The target is a WXG100 family type VII secretion target from Lactobacillales.

Target sequence: MSKIEINGSELTSAIETATSMQKAIKDSLSKADKLQAKLKDCKWRGEAKQSFVAYFDLIHQYHQDFEKALNKQKKALKFLDEAIPDFDSLPAPTKVRNL

Starting binder: LTLKQLKKNAKFTKKMQKKFNKLIKKAEKLAKIVEEAEEEAEEEEEEEEEEEEEEEEEVEEELEGWIASLKKAKKAHKKFLKALKKIL

Backbone model:
């Protein structure tokens, strides 16, 4: 059991993809917020609209919860990344004691 | 310690990928609801139907934009899950 380590470059790549995913989720939630505002202020009426709004409100809340959960996951990865770089930044002679 | 947190994170992310698929499918169902409403309005010929039809079309356009953005976000989420699996 001599070489099981978290690869710093793979962690950095994961944080980069989490950042891209967070932006994409935020952009899509912004569009859902726009649609919600439109539904409150539009002249569309009737049972079809009422059904649409009922489904949309549930889906919209699910989308908000999904974004919140993903923000927590990115935060956990960033915390781990902050703990690891101190070891990676040490000069090679300082790391000799690990051999 | 931190490896356990990464494994929990990856399990949760995989679960959320399935929920993302469900989110997109439900949003696509909303498109059918508004499409059917537009077809019914055309058949009834009511006095105020022009304004209502325009508003329904605006809703449909915004909904399509939202669905497209969800599909983009799903692709980004899949890349994130793939990156997490690489660490583990």
């Amino acid at each position: 059991m001599s070489k099981i380590e978290i690869n710093g470059s793979e962690l950095t790549s994961a944080i980069e993809t989490a950042t891209s995913m967070q932006k994409a989720i935020k952009d899509s939630l912004s569009k859902a917020d726009k649609l919600q505002a439109k539904l409150k202020d539009c002249k569309w009426r009737g049972e079809a609209k009422q059904s649409f709004v009922a489904y949309f409100d549930l889906i919209h809340q699910y989308h908000q919860d999904f974004e919140k959960a993903l923000n927590k996951q990115k935060k956990a990865l960033k915390f781990l990344d902050e703990a690891i770089p101190d070891f990676d930044s040490l000069p090679a002679p300082t790391k000799v004691r690990n051999l | 310690l931190t490896l356990k947190q990464l494994k929990k994170n990856a399990k949760f992310t995989k679960k959320m990928q399935k929920k993302f698929n469900k989110l997109i499918k439900k949003a696509e169902k909303l498109a059918k609801i508004v499409e059917e409403a537009e077809e019914e309005a055309e058949e009834e010929e009511e006095e105020e139907e022009e304004e209502e039809e325009e508003e329904e079309e605006e809703v449909e356009e915004e909904l399509e934009g939202w669905i497209a953005s969800l599909k983009k976000a799903k692709k980004a989420h899949k890349k994130f899950l793939k990156a997490l699996k690489k660490i583990l």

Structures and outcomes here are computed, with each change judged by comparing predicted complexes rather than by measurement.

Round 1 tries K79A in the binder's second helix, where lysine only grazes the target's Thr17. The rank holds steady. Alanine grazes the same residue, so the long side chain probably adds little. The starting design remains the current lead.

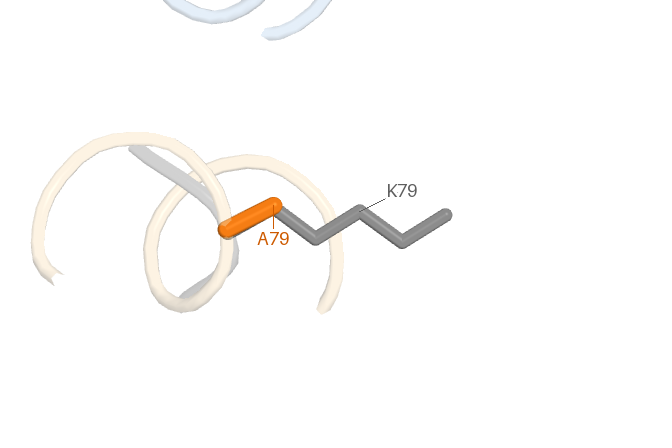
K79A, with no target residue near enough to draw; close-ups show old side chains in gray, new ones in orange and target residues in blue. The close-ups each come from a single predicted structure, whose polar contacts are dashed; the discussion ignores those that don't recur across predictions.

Round 2 combines K19A/I87Q. Lys19, in the first helix, rests against the target's Tyr62, and Ile87, near the binder's end, against its Glu10 and Leu11. Computed binding is essentially unchanged, and neither swap is kept. Ala19 meets Phe66 instead, while Gln87 gives up Leu11 but hydrogen-bonds to Glu10, possibly an even trade.

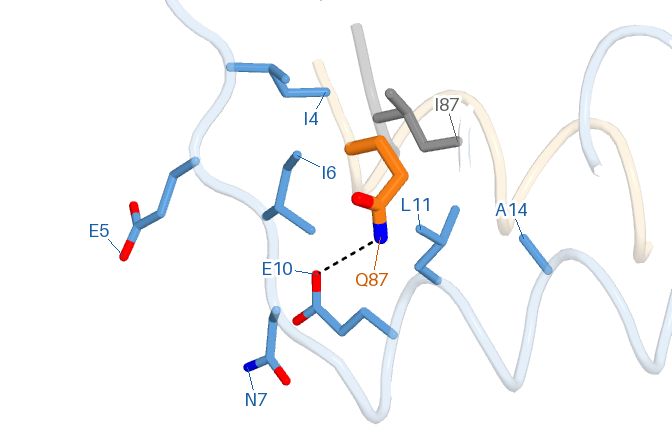
I87Q with target residues including Glu10, Leu11 and Ala14.

Round 3 makes F20L/E52M. Phe20 touches the target's Ile25 and Phe66, while Glu52 lies against a target loop, touching Trp44 and hydrogen-bonding to the backbone of Arg45. The pair ranks higher and becomes the current lead. Leu20 retains only Phe66, Met52 lies along Trp44 and Arg45, and the binder's Glu48 gains a salt bridge to Arg45. Methionine may suit the tryptophan ring better than a charged group does, but the credit cannot be divided between the swaps.

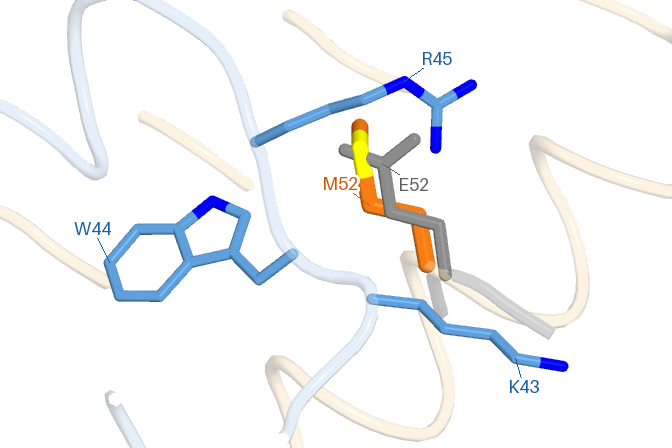
E52M beside the target's Lys43, Trp44 and Arg45.

In round 4, T2Y/E55R replaces a threonine touching the target's Ile6 and Ile84, and a glutamate that pairs with its Lys38, contacts Cys42 and Lys43, and hydrogen-bonds to the Lys43 backbone. The change is predicted to destabilize the complex and is dropped. Tyr2 adds the target's Leu80, but Arg55, lying against Lys43 and Trp44, loses both the salt bridge and the hydrogen bond. A positive charge among lysines is a plausible cause, though it is not tested alone.

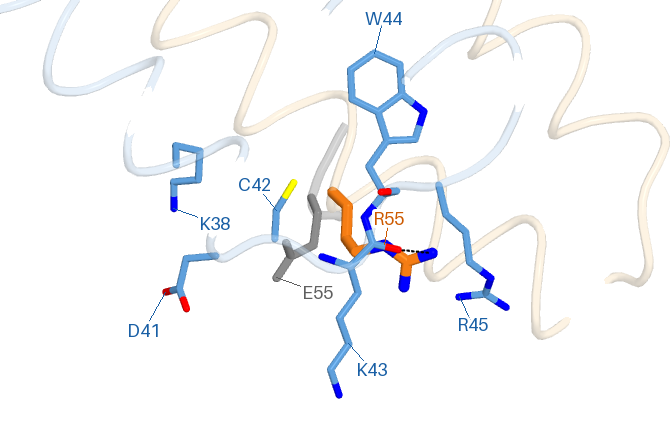
E55R with target residues including Lys38, Lys43, Trp44 and Arg45.

Round 5 turns to Glu56, which touches and hydrogen-bonds to the target's Trp44, with the swap E56I. Computed binding goes up, and this design takes over as the current lead. Isoleucine stays against Trp44 without the hydrogen bond. A branched hydrocarbon likely covers the ring more favorably than a carboxylate, which is costly to pull out of water.

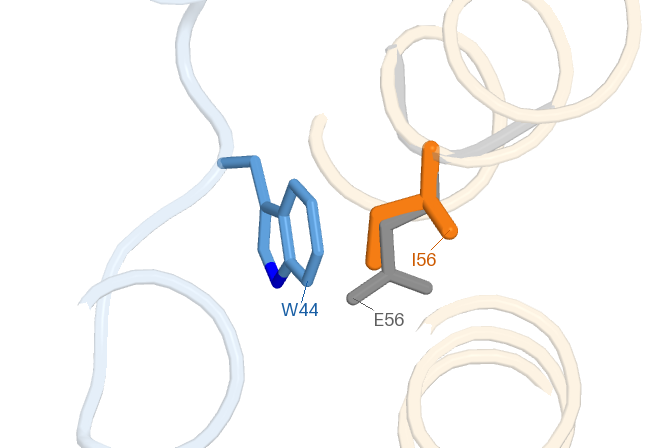
E56I next to the target's Trp44.

Round 6 tests L63H, at a leucine nestled against the target's Leu35 and Phe52. It ranks lower and is set aside. Histidine keeps Leu35 but loses Phe52, suggesting that a polar ring fits this greasy patch poorly.

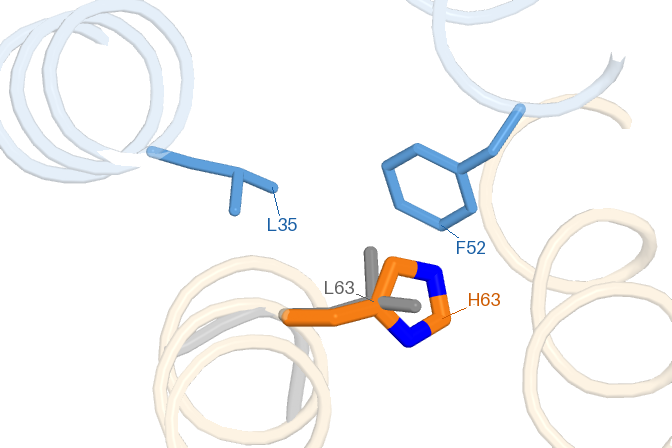
L63H with the target's Leu35 and Phe52.

Round 7 applies I56E/W66D. Ile56 covers the target's Trp44, while Trp66 spans its Lys31, Ala32, Phe56, Ile59 and His63, hydrogen-bonding to that histidine. Computed binding goes down sharply, and both swaps are discarded. The model cannot place this binder reliably, so no new contacts can be read. Earlier designs docked with Glu56, which casts suspicion on replacing the large tryptophan with a small, charged aspartate.

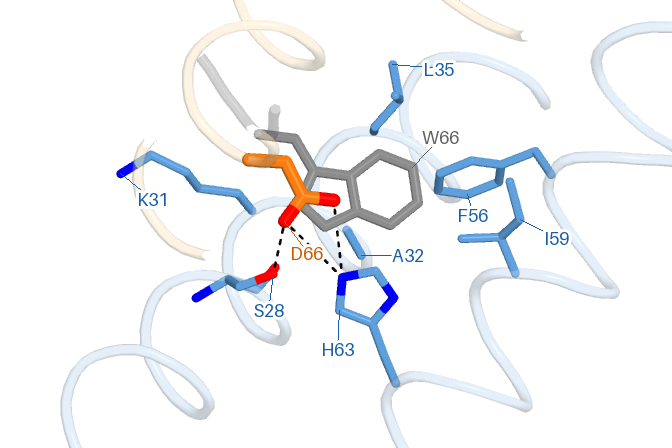
W66D with target residues including Ala32, Phe56, Ile59 and His63.

Round 8 brings N9E to a first-helix asparagine that hydrogen-bonds to the target's Gln73 through both backbone and side chain. The ranking hardly moves, and asparagine stays. Glutamate preserves that bonding and reaches the target's Leu77, so either polar residue seems to serve.

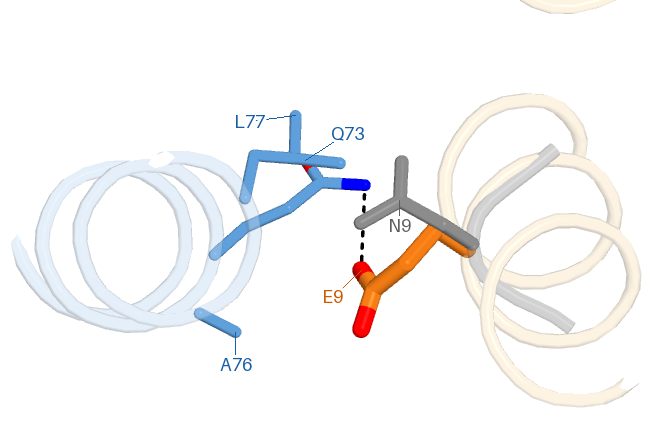
N9E near the target's Gln73, Ala76 and Leu77.

The swap in round 9 is I33M, where isoleucine leans on the target's Phe52 and Tyr55. No clear predicted effect follows, so the current lead stands. Methionine keeps Phe52 and exchanges Tyr55 for Ser51, apparently a comparable nonpolar fit.

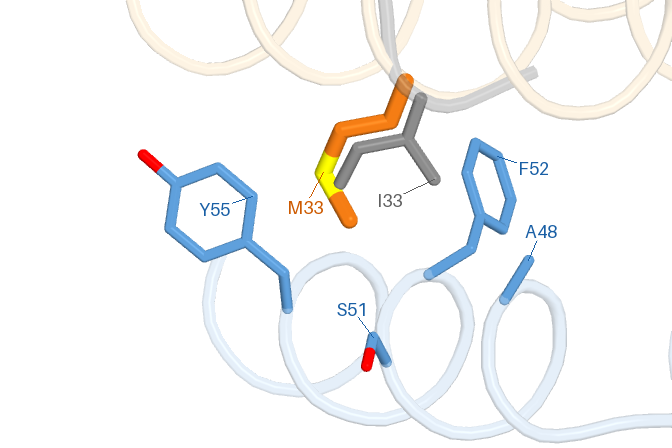
I33M with the target's Ala48, Ser51, Phe52 and Tyr55.

Round 10 pairs E62L/S69A. Glu62 touches the target's Lys38, and Ser69 sits against its Ser28 and Lys31, hydrogen-bonding to Ser28. The design ranks level with the current lead and is not adopted. Leu62 adds Leu35, while Ala69 keeps its neighbors without the hydrogen bond. The effects may be small or may cancel.

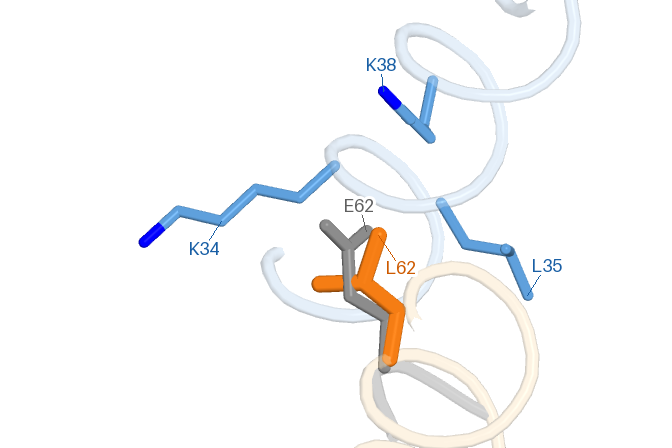
E62L beside the target's Lys34, Leu35 and Lys38.

Round 11 uses K22I/E62M, replacing a lysine that skims the target's Tyr62 and the glutamate beside its Lys38. Computed binding stays about where it was, and the swaps are left behind. Ile22 remains marginal, while Met62 spreads over Lys34, Leu35 and Lys38. Extra contact at this probably exposed edge seems to be worth little.

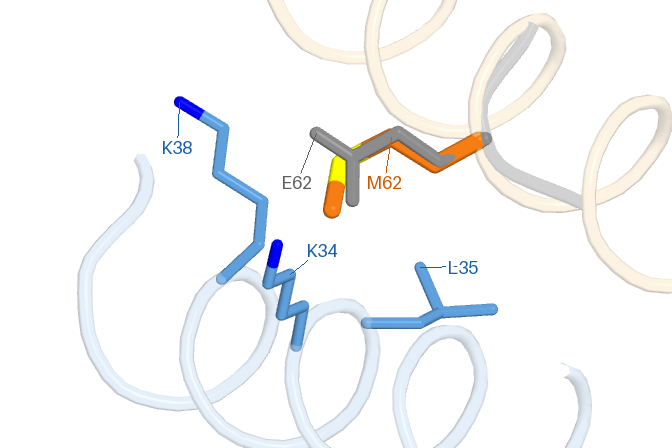
E62M beside the target's Lys34, Leu35 and Lys38.

Round 12 shortens the side chain touching the target's Glu10 and Leu11, with I87V. The result is a tie, and isoleucine is retained. Valine reaches both residues, so the extra carbon appears dispensable.

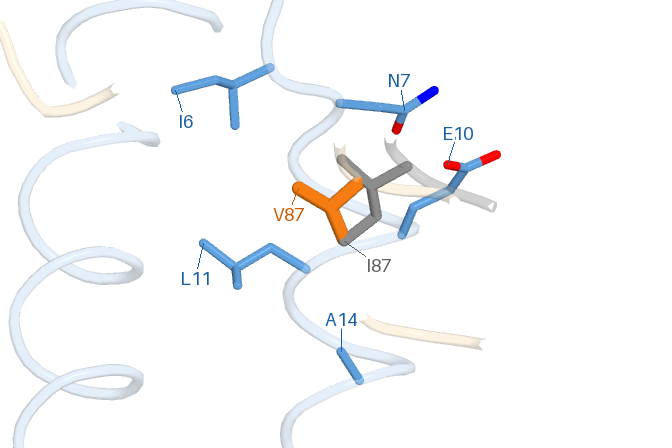
I87V with target residues including Glu10 and Leu11.

Round 13 joins L70Q/I87V. Leu70 lightly brushes the target's Ile25, Ser28 and His63, and Ile87 meets its Glu10 and Leu11. This design ranks far lower and is abandoned. Gln70 hydrogen-bonds to Ser28 and His63, Val87 keeps its partners, and contacts shift at the start of the binder's first helix. Because I87V alone is neutral, L70Q is the likely cause. Its new bonds may not repay the cost of burying a polar amide.

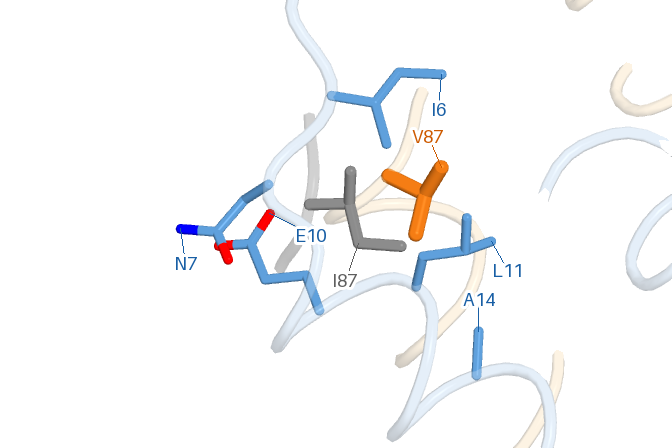
I87V with the target's Ile6, Asn7, Glu10, Leu11 and Ala14.

Round 14 makes F12N/W66R. Phe12 lies against the target's Gln73, and Trp66 fills the space among its Lys31, Ala32, Phe56, Ile59 and His63. The pair is predicted to destabilize the complex greatly and is rejected. Asn12 scarcely reaches Gln73. Arg66 still hydrogen-bonds to His63 and touches Ser28 and Ala32, but loses Lys31, Phe56 and Ile59. As in round 7, losing the tryptophan's broad nonpolar face may be responsible, although F12N could contribute.

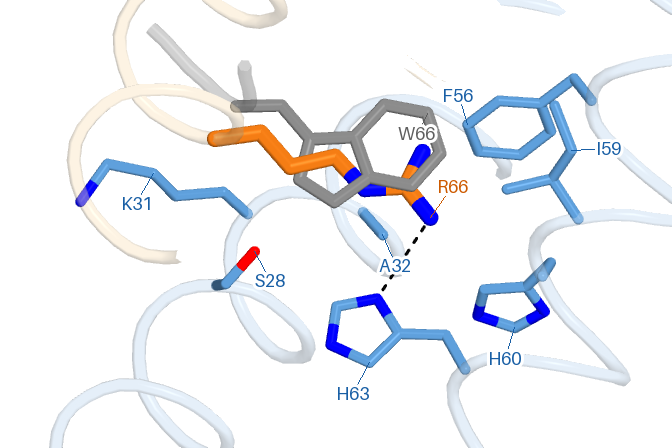
W66R with target residues including Ser28, Phe56, Ile59 and His63.

Round 15 tries L3I/I87V. Leu3 has no consistent target partner, while Ile87 touches the target's Glu10 and Leu11. The rank is much the same, leaving the current lead in place. Ile3 picks up the target's Ile6 and Val87 holds its contacts, suggesting that the binder's tips tolerate conservative swaps.

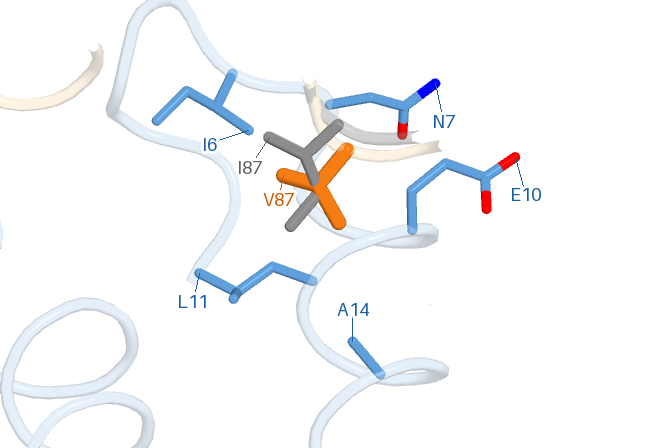
I87V near target residues including Glu10, Leu11 and Ala14.

In round 16, K26L/G65A changes a lysine resting on the target's Ile59 and a glycine just within reach of its Lys31. Computed binding shows no real shift, and neither is carried forward. Both replacements keep the same neighbors, and lysine's hydrocarbon stem may already supply what leucine offers.

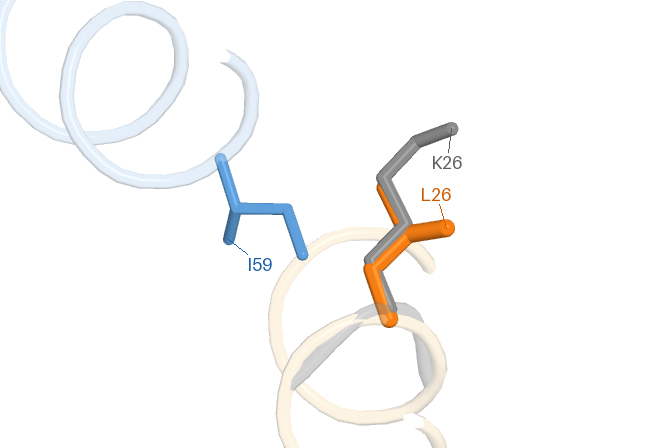
K26L next to the target's Ile59.

The best design overall comes from round 5 and carries F20L/E52M/E56I. It ranks far higher than the start, with a confidently predicted interface.

Final binder: LTLKQLKKNAKFTKKMQKKLNKLIKKAEKLAKIVEEAEEEAEEEEEEEEEEMEEEIEEVEEELEGWIASLKKAKKAHKKFLKALKKIL

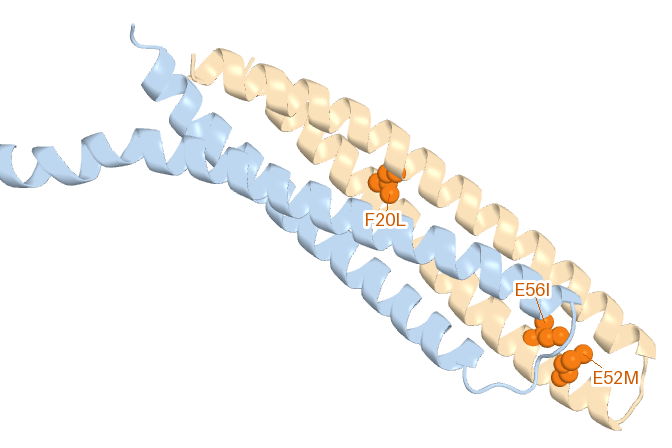
The final complex, with the target in pale blue, the binder in pale orange and side chains that differ from the start as orange spheres.

Against this target, the predictions favor a nonpolar core along both binder helices. Trp66 reaches the target's Phe56, Ile59 and His63, Leu63 meets its Leu35 and Phe52, and Leu70 seems to matter despite its light contacts. Designs with polar or charged replacements at these positions all rank lower, even when they form hydrogen bonds, though only position 63 is tested alone. The binder's Met16, Leu23, Leu30, Val59 and Phe80 extend this surface but are never varied.

Around the target's Trp44, the predictions favor hydrophobic cover: isoleucine at binder position 56 and, less certainly, methionine at 52, which arrives together with Leu20. The neighboring target residues Lys38 and Lys43 appear to want acidic partners, so keep the binder's Glu51, Glu55 and Glu58 and avoid a positive charge at 55. The target's Gln73 accepts either asparagine or glutamate at binder position 9 as a hydrogen-bonding partner. Added nonpolar contact at peripheral binder positions such as 3 and 62 brings no clear predicted gain.